Q: The target is a nucleoside triphosphate pyrophosphatase from Actinomycetes, or possibly one domain of it: MTRLVLGSASPGRLKVLRDAGIEPLVIASHVDEDVVIAALGPDAVPSDVVCVLAAAKAAQVATTLTGTQRIVAADCVVVACDSMLYIEGRLLGKPASIDEAREQWRSMAGRAGQLYTGHGVIRLQDNKTVYRAAETAITTVYFGTPSASDLEAYLASGESLRVAGGFTLDGLGGWFIDGVQGNPSNVIGLSLPLLRSLVQRCGLSVAALWAGNAGGPAHKQQ

The starting design is a 66-residue minibinder: MIERLIKRLKKLLGLFGPPNRALLVFLMANTSDIDTLREDLKFYIDDEDILDEMVKEAEEVWEEEQ

Folding the sequences together gives this model.
Amino acid sequence: MTRLVLGSASPGRLKVLRDAGIEPLVIASHVDEDVVIAALGPDAVPSDVVCVLAAAKAAQVATTLTGTQRIVAADCVVVACDSMLYIEGRLLGKPASIDEAREQWRSMAGRAGQLYTGHGVIRLQDNKTVYRAAETAITTVYFGTPSASDLEAYLASGESLRVAGGFTLDGLGGWFIDGVQGNPSNVIGLSLPLLRSLVQRCGLSVAALWAGNAGGPAHKQQ
Amino acid sequence: MIERLIKRLKKLLGLFGPPNRALLVFLMANTSDIDTLREDLKFYIDDEDILDEMVKEAEEVWEEEQ
Repeated sequence: MTRLVLGSASPGRLKVLRDAGIEPLVIASHVDEDVVIAALGPDAVPSDVVCVLAAAKAAQVATTLTGTQRIVAADCVVVACDSMLYIEGRLLGKPASIDEAREQWRSMAGRAGQLYTGHGVIRLQDNKTVYRAAETAITTVYFGTPSASDLEAYLASGESLRVAGGFTLDGLGGWFIDGVQGNPSNVIGLSLPLLRSLVQRCGLSVAALWAGNAGGPAHKQQ
Repeated sequence: MIERLIKRLKKLLGLFGPPNRALLVFLMANTSDIDTLREDLKFYIDDEDILDEMVKEAEEVWEEEQ
């Protein structure tokens, strides 16, 4: 049975998969982003940035698996992601400080932004890559305007420092999101419909992933 | 190694748009052997002559970085 390997330490991505009936094997990725950015060049558009970073993360995890986890590399699909908020012509990752998160919220409040999530997928069979692809999903987020006291209380929680764009849809930040256009799992961690499409292209189904990763309708109907 | 790969392969990399160019450079810098590299590059390079030349140039850079 094909194991799903999540190449991300993100609690949001793990939550999306678990809520969808997938218990992944988690292998955190490390990619020297300066290498990727240097090769990408100065004219890269937001979708290319997150897409290439996700693909590079998936490649690094696949190399780790074929080098040190050959039982897993015999039959698995690696999924890695990179998320950034595009708003007011800027591409924003995790804020580095509360002051930066506050500044980001000043630019976000009352506006719409686009959450870009790159998805890199690599299928390994018999310790070899048999499929790879990368694609970006985009979800529009409509930000509310928190009061000054609500914003300061939210920032004091520290939640904003742990997520791209400094907000959550499914956590404390949810009070300040007026709506989304597009797939909401993409904002939380990764796009389930895009992931479904990508794994289908390499001969996998959602049902096969449920069967191989300790979840799905058969387990829930008992 | 990355700087040398980009400089040496500038003409060949120019055949690709920015995202594939970056992935090709990343793969060449982070793959451990020629056979693995060739199989990985096949997903981005359809032309066998370009693929052969890319792999050969990467191997030469690896040998120079010894």

Where do they meet?

A: The binder's second helix lies on a mostly nonpolar, helical patch that includes target Ala39, Leu40, Val52, Ala55 and Ala56. Its first helix reaches target Val35, and its third meets the target's strand from Thr129 to Arg132. All structures and outcomes here come from computation, not experiment.

Q: What does P19I/L23Y do to the starting design?

A: Binder Pro19 rests against target Asp48, and binder Leu23 against target Val52 and Ala55. With both replaced, predicted affinity is lower. No reliable placement emerges, and neither replacement can be singled out.

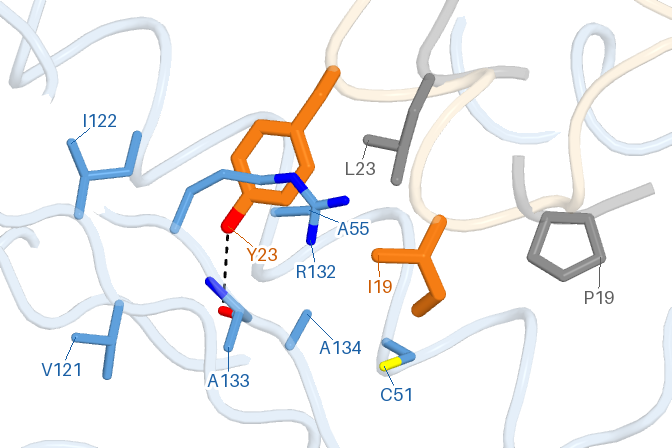
P19I/L23Y near target Cys51, Ala55 and Arg132, with old side chains gray, new ones orange and target residues blue. These views use one predicted model apiece and draw its polar contacts as dashes; the description keeps to bonds found in a majority of the models.

Q: And R21V, where the binder's arginine only grazes target Ala39?

A: It comes out behind in the prediction, with no clear binding position. So faint a contact hardly explains that, though valine's branched side chain may suit the second helix poorly.

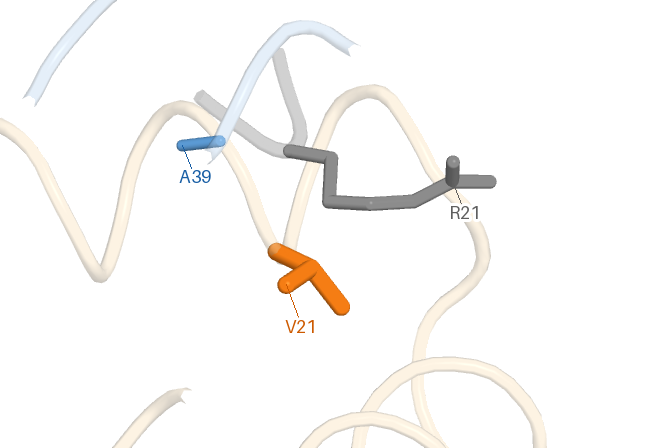
R21V beside target Ala39, overlaid on the earlier pose.

Q: What about L23M, changing the leucine that meets target Val52 and Ala55?

A: Computed binding goes up sharply, making this the current lead. Met23 keeps both partners and adds target Ala56. Binder Pro18 also gains target Asp43 and Ala44, and binder Phe26 gains target Val36. A longer, flexible chain probably settles better among these small nonpolar residues.

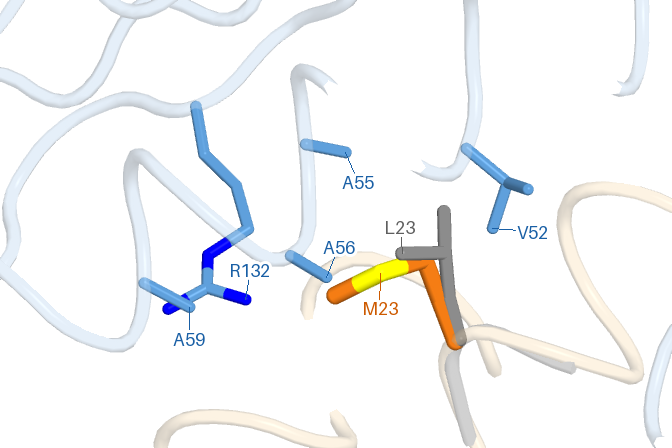
L23M with target Val52, Ala55 and Ala56.

Q: What happens on adding P19V/F26Y/F43T?

A: Binder Pro19 touches target Asp48, binder Phe26 meets target Val31, Val36 and Ala56, and binder Phe43 lies along the strand. The variant is predicted to bind better, so all three replacements carry forward.

Val19 covers target Cys51 and Val52 as well as Asp48, while Tyr26 trades target Val31 for Val35. Thr43 touches target Thr129 and makes a backbone hydrogen bond to target Arg132. Elsewhere, binder Pro18 shifts to target Asp48, and binder Arg21 loses a hydrogen bond to the backbone of target Leu40. Valine's added nonpolar contact may help, but the credit cannot be divided.

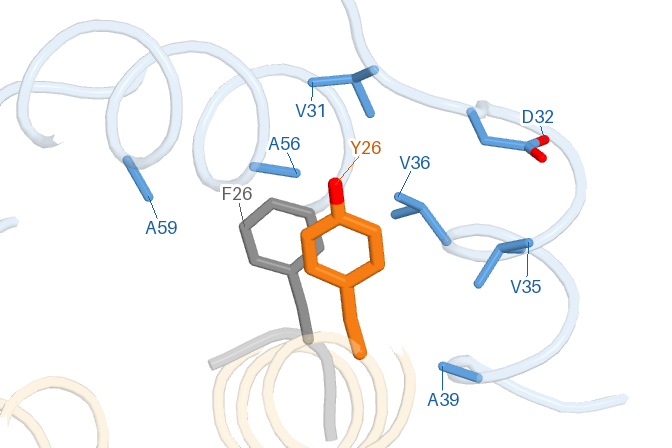
F26Y among target Val31, Val35, Val36 and Ala56.

Q: Binder Ala22 sits against target Ala39 and Leu40. How does A22F fare?

A: It is far less likely to bind, by the model, and has no dependable fit. The helices probably approach too closely here to admit a ring.

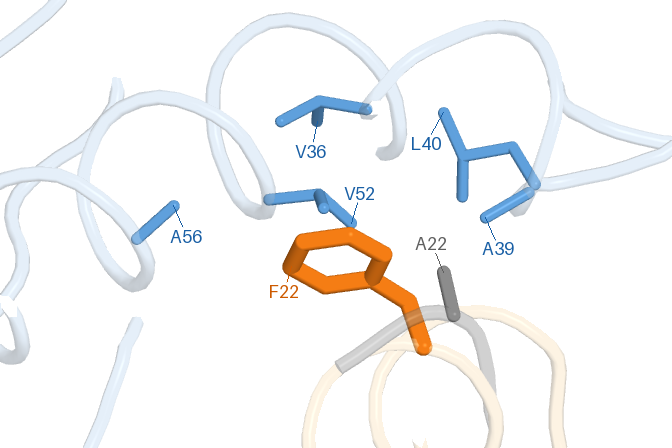
A22F with target Val36, Ala39 and Leu40.

Q: How about I2T/I6P/Y44W?

A: Binder Ile2 contacts target Val35, Ala38 and Ala39, binder Ile6 brushes those two alanines, and binder Tyr44 leans on target Arg132. Predicted affinity is much lower, and the arrangement is uncertain. Proline could disrupt the first helix, though the other replacements may also matter.

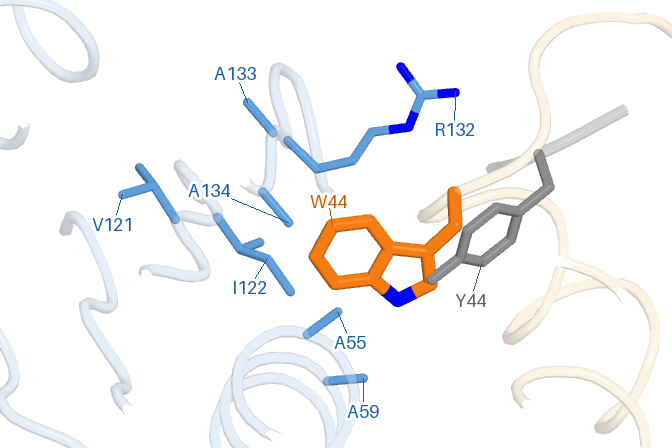
Y44W near target Ala55, Ala59 and Arg132.

Q: And A22L/Y44W, changing the alanine against target Ala39 and Leu40 and the tyrosine against target Arg132?

A: The pair falls far behind in the prediction, without a credible complex. Crowding at binder position 22 would agree with A22F, but tryptophan could contribute too.

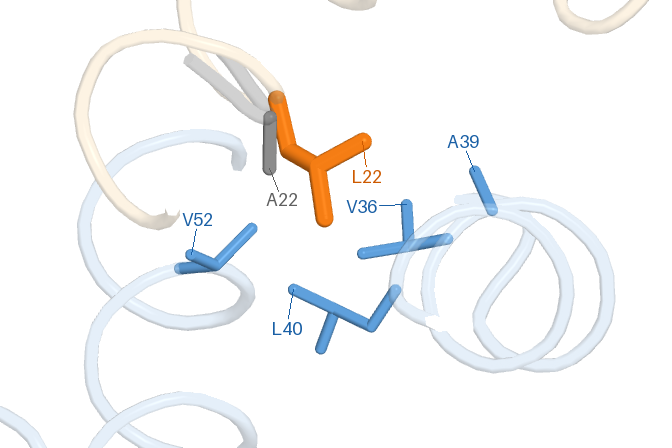
A22L with target Ala39, Leu40 and Val52.

Q: What comes of V19E/Y26F/E39D?

A: Binder Val19 covers target Asp48, Cys51 and Val52, binder Tyr26 meets target Val35, Val36 and Ala56, and binder Glu39 has no lasting partner. Computed binding drops steeply, leaving no trustworthy contacts. Earlier leads tolerated Phe26, so one suspect is Glu19, whose negative charge would sit beside target Asp48.

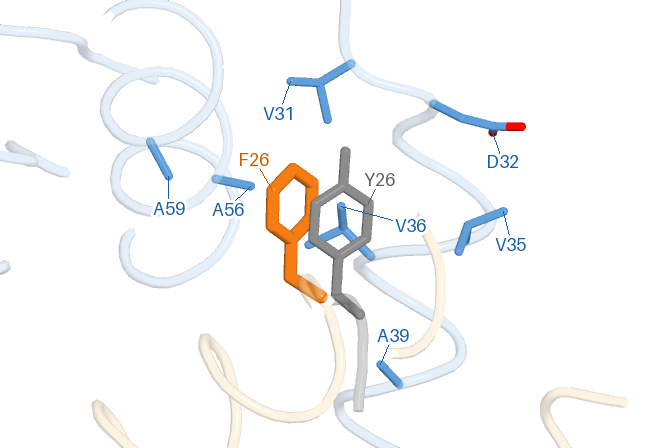
Y26F near target Val35, Val36 and Ala56, overlaid on the earlier pose.

Q: Binder Ile6 only skims target Ala38 and Ala39. What does I6V do?

A: Predicted affinity is about the same, and the current lead keeps isoleucine. Val6 has no persistent target contact, suggesting that the light touch contributes little.

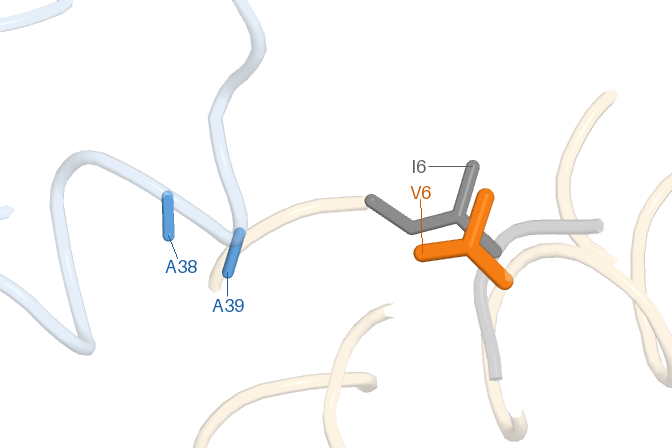
I6V beside target Ala38 and Ala39.

Q: And V19A, at the valine covering target Asp48, Cys51 and Val52?

A: This variant is predicted to bind much worse and finds no settled position. Alanine is probably too small to fill the space that valine, or the original proline, occupies.

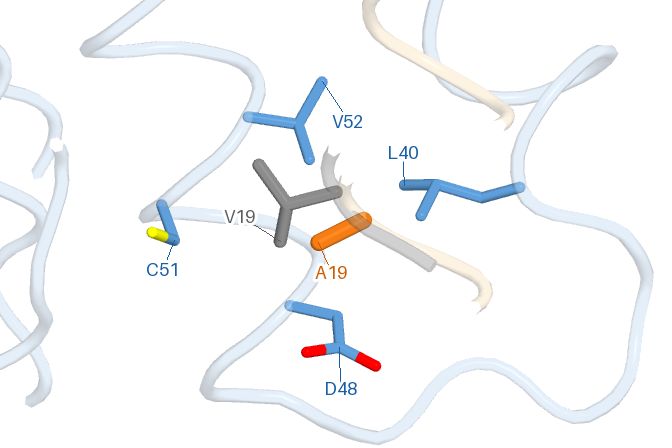
V19A with target Asp48, Cys51 and Val52.

Q: What about I2V, where isoleucine reaches target Val35, Ala38 and Ala39?

A: Computed binding is essentially unchanged, so Ile2 stays. Val2 holds both alanines but loses target Val35, as does binder Tyr26, and binder Pro18 leaves target Asp48. Those contacts appear dispensable.

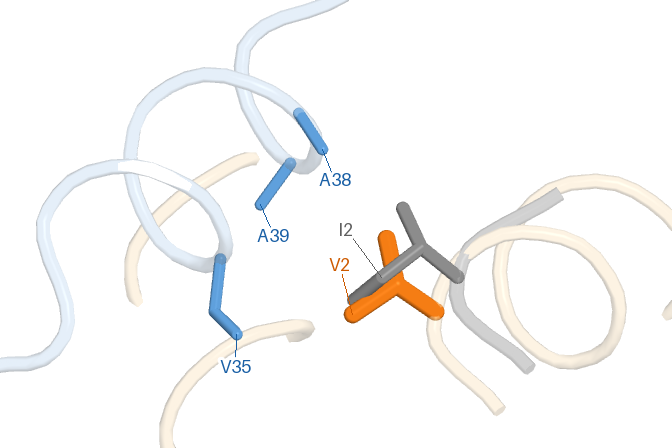
I2V with target Val35, Ala38 and Ala39.

Q: How does P18Y/N30W compare?

A: In the current lead, Pro18 touches target Asp48, and Asn30 just reaches target Val35. By the model, the variant is much less likely to bind, and its placement is unresolved. Losing a proline near the start of the second helix or adding two bulky rings could be responsible.

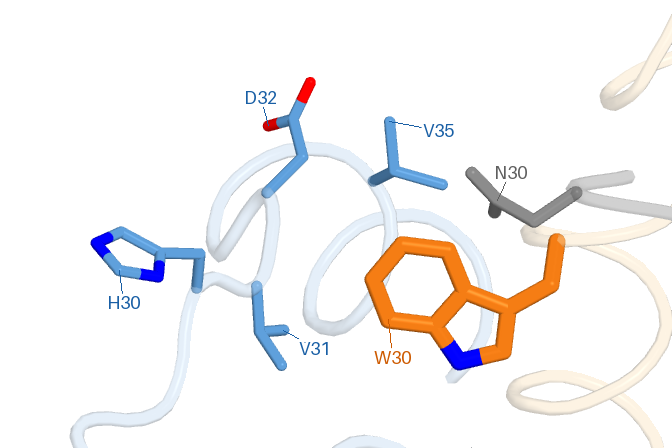
N30W near target His30, Val31, Asp32 and Val35, overlaid on the earlier pose.

Q: And V19F/Y44D, replacing the valine on target Asp48, Cys51 and Val52 and the tyrosine on target Arg132?

A: Predicted affinity is far lower, with no convincing fit. Phenylalanine may be too large, and aspartate, despite its complementary charge, lacks a ring to lay against arginine. The two effects cannot be separated here.

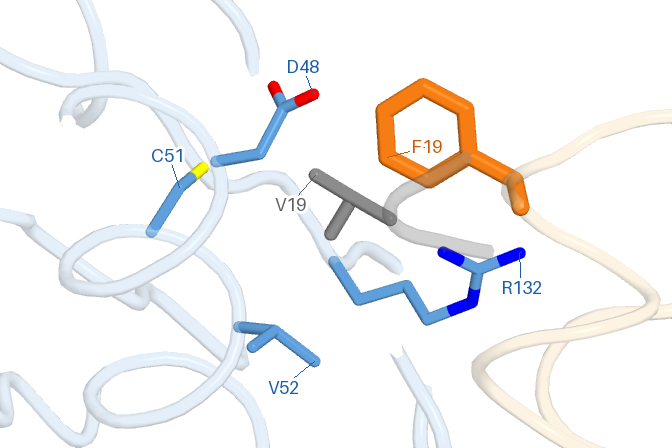
V19F near target Asp48, Cys51 and Val52, overlaid on the earlier pose.

Q: What if only that tyrosine against target Arg132 changes, as in Y44Q?

A: The variant comes out far behind in the prediction and cannot be placed reliably. Tyrosine's flat ring likely supports the arginine in a way that flexible, polar glutamine cannot.

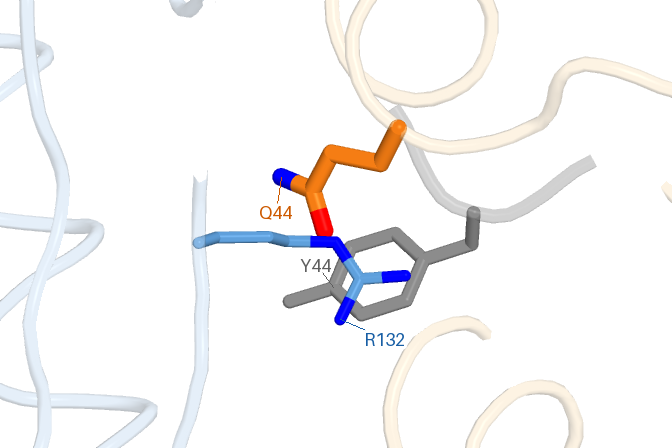
Y44Q beside target Arg132, overlaid on the earlier pose.

Q: What does I6K/L27H do?

A: Binder Ile6 lightly touches target Ala38 and Ala39, while binder Leu27 has no consistent partner. Computed binding goes up, and this becomes the current lead. Lys6 hydrogen-bonds to the backbone of target Ala38 and lies against Ala39. His27 grazes target Ala59, and binder Pro18 loses target Asp48. Lysine's long chain may bring its amine to an exposed carbonyl at the end of the target helix, although histidine's share is unknown.

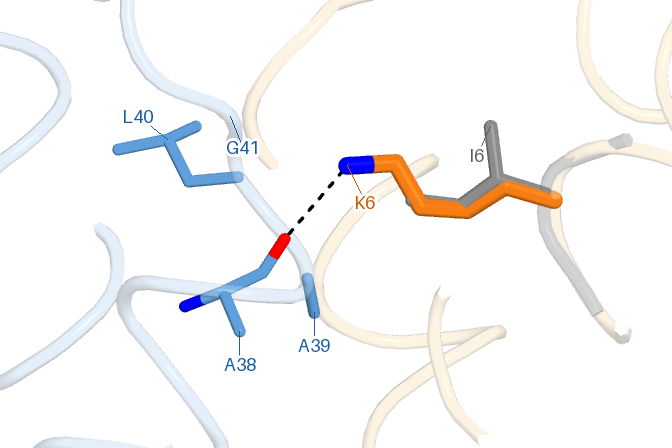
I6K with target Ala38, Ala39, Leu40 and Gly41.

Q: Binder Met23 spans target Val52, Ala55 and Ala56. How does M23T fare?

A: It is predicted to bind far worse, with no well-defined complex. Short, polar threonine probably cannot cover a surface that methionine, and in part leucine, can reach.

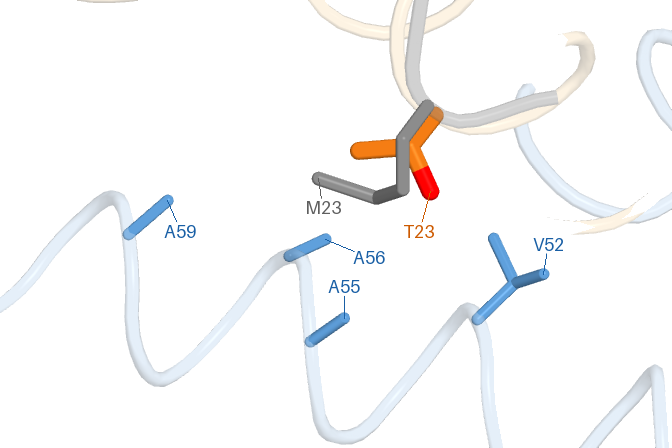
M23T with target Val52, Ala55 and Ala56.

Q: And T43I, where threonine touches target Thr129 and has a backbone hydrogen bond to target Arg132?

A: Predicted affinity is lower. Ile43 touches both residues, but the hydrogen bond is gone. The larger side chain may nudge the backbone out of position.

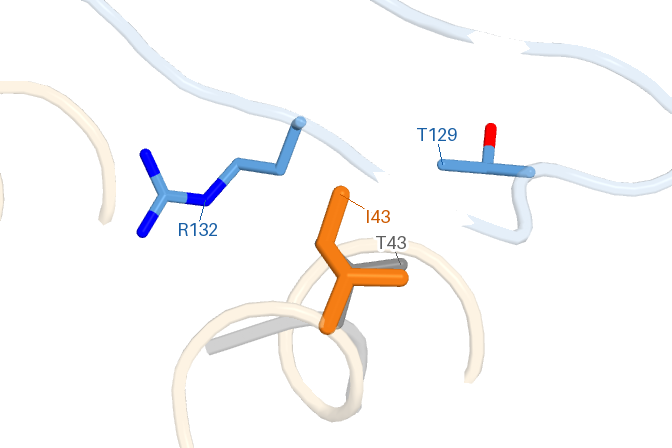
T43I beside target Thr129 and Arg132.

Q: Which design is best overall?

A: The one carrying I6K/P19V/L23M/F26Y/L27H/F43T, which has a confidently modelled interface and is predicted to bind far better than the start: MIERLKKRLKKLLGLFGPVNRAMLVYHMANTSDIDTLREDLKTYIDDEDILDEMVKEAEEVWEEEQ

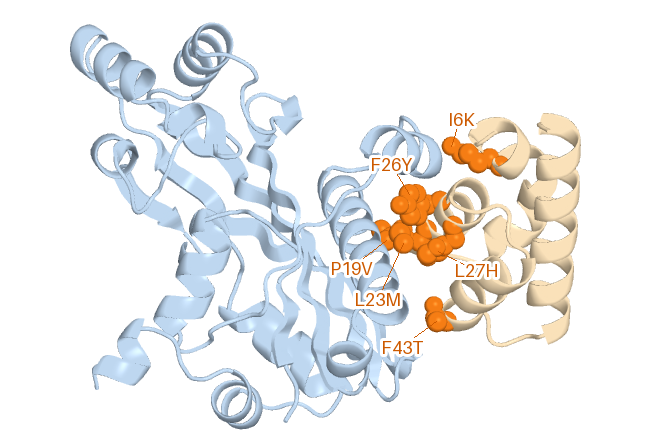
The whole final complex, with the target pale blue, the binder pale orange and side chains that differ from the start as orange spheres.

Q: So what does this target want from a binder?

A: The predictions favor a closely fitted, largely nonpolar face on the binder's second helix: medium-sized Val19, tiny Ala22, long and flexible Met23, and an aromatic ring at 26. Around target Arg132, they favor the ring of binder Tyr44 and the backbone hydrogen bond seen with binder Thr43; binder Asn20 also hydrogen-bonds to that arginine in the final model. Binder positions 2 and 6 tolerate valine, and Lys6 is favored together with His27.

They argue against bulk at binder position 22, shrinking 19 or 23, and removing the ring at 44. Acidic or aromatic residues at 19 and proline in the first helix also look risky, though that evidence comes only from combined replacements.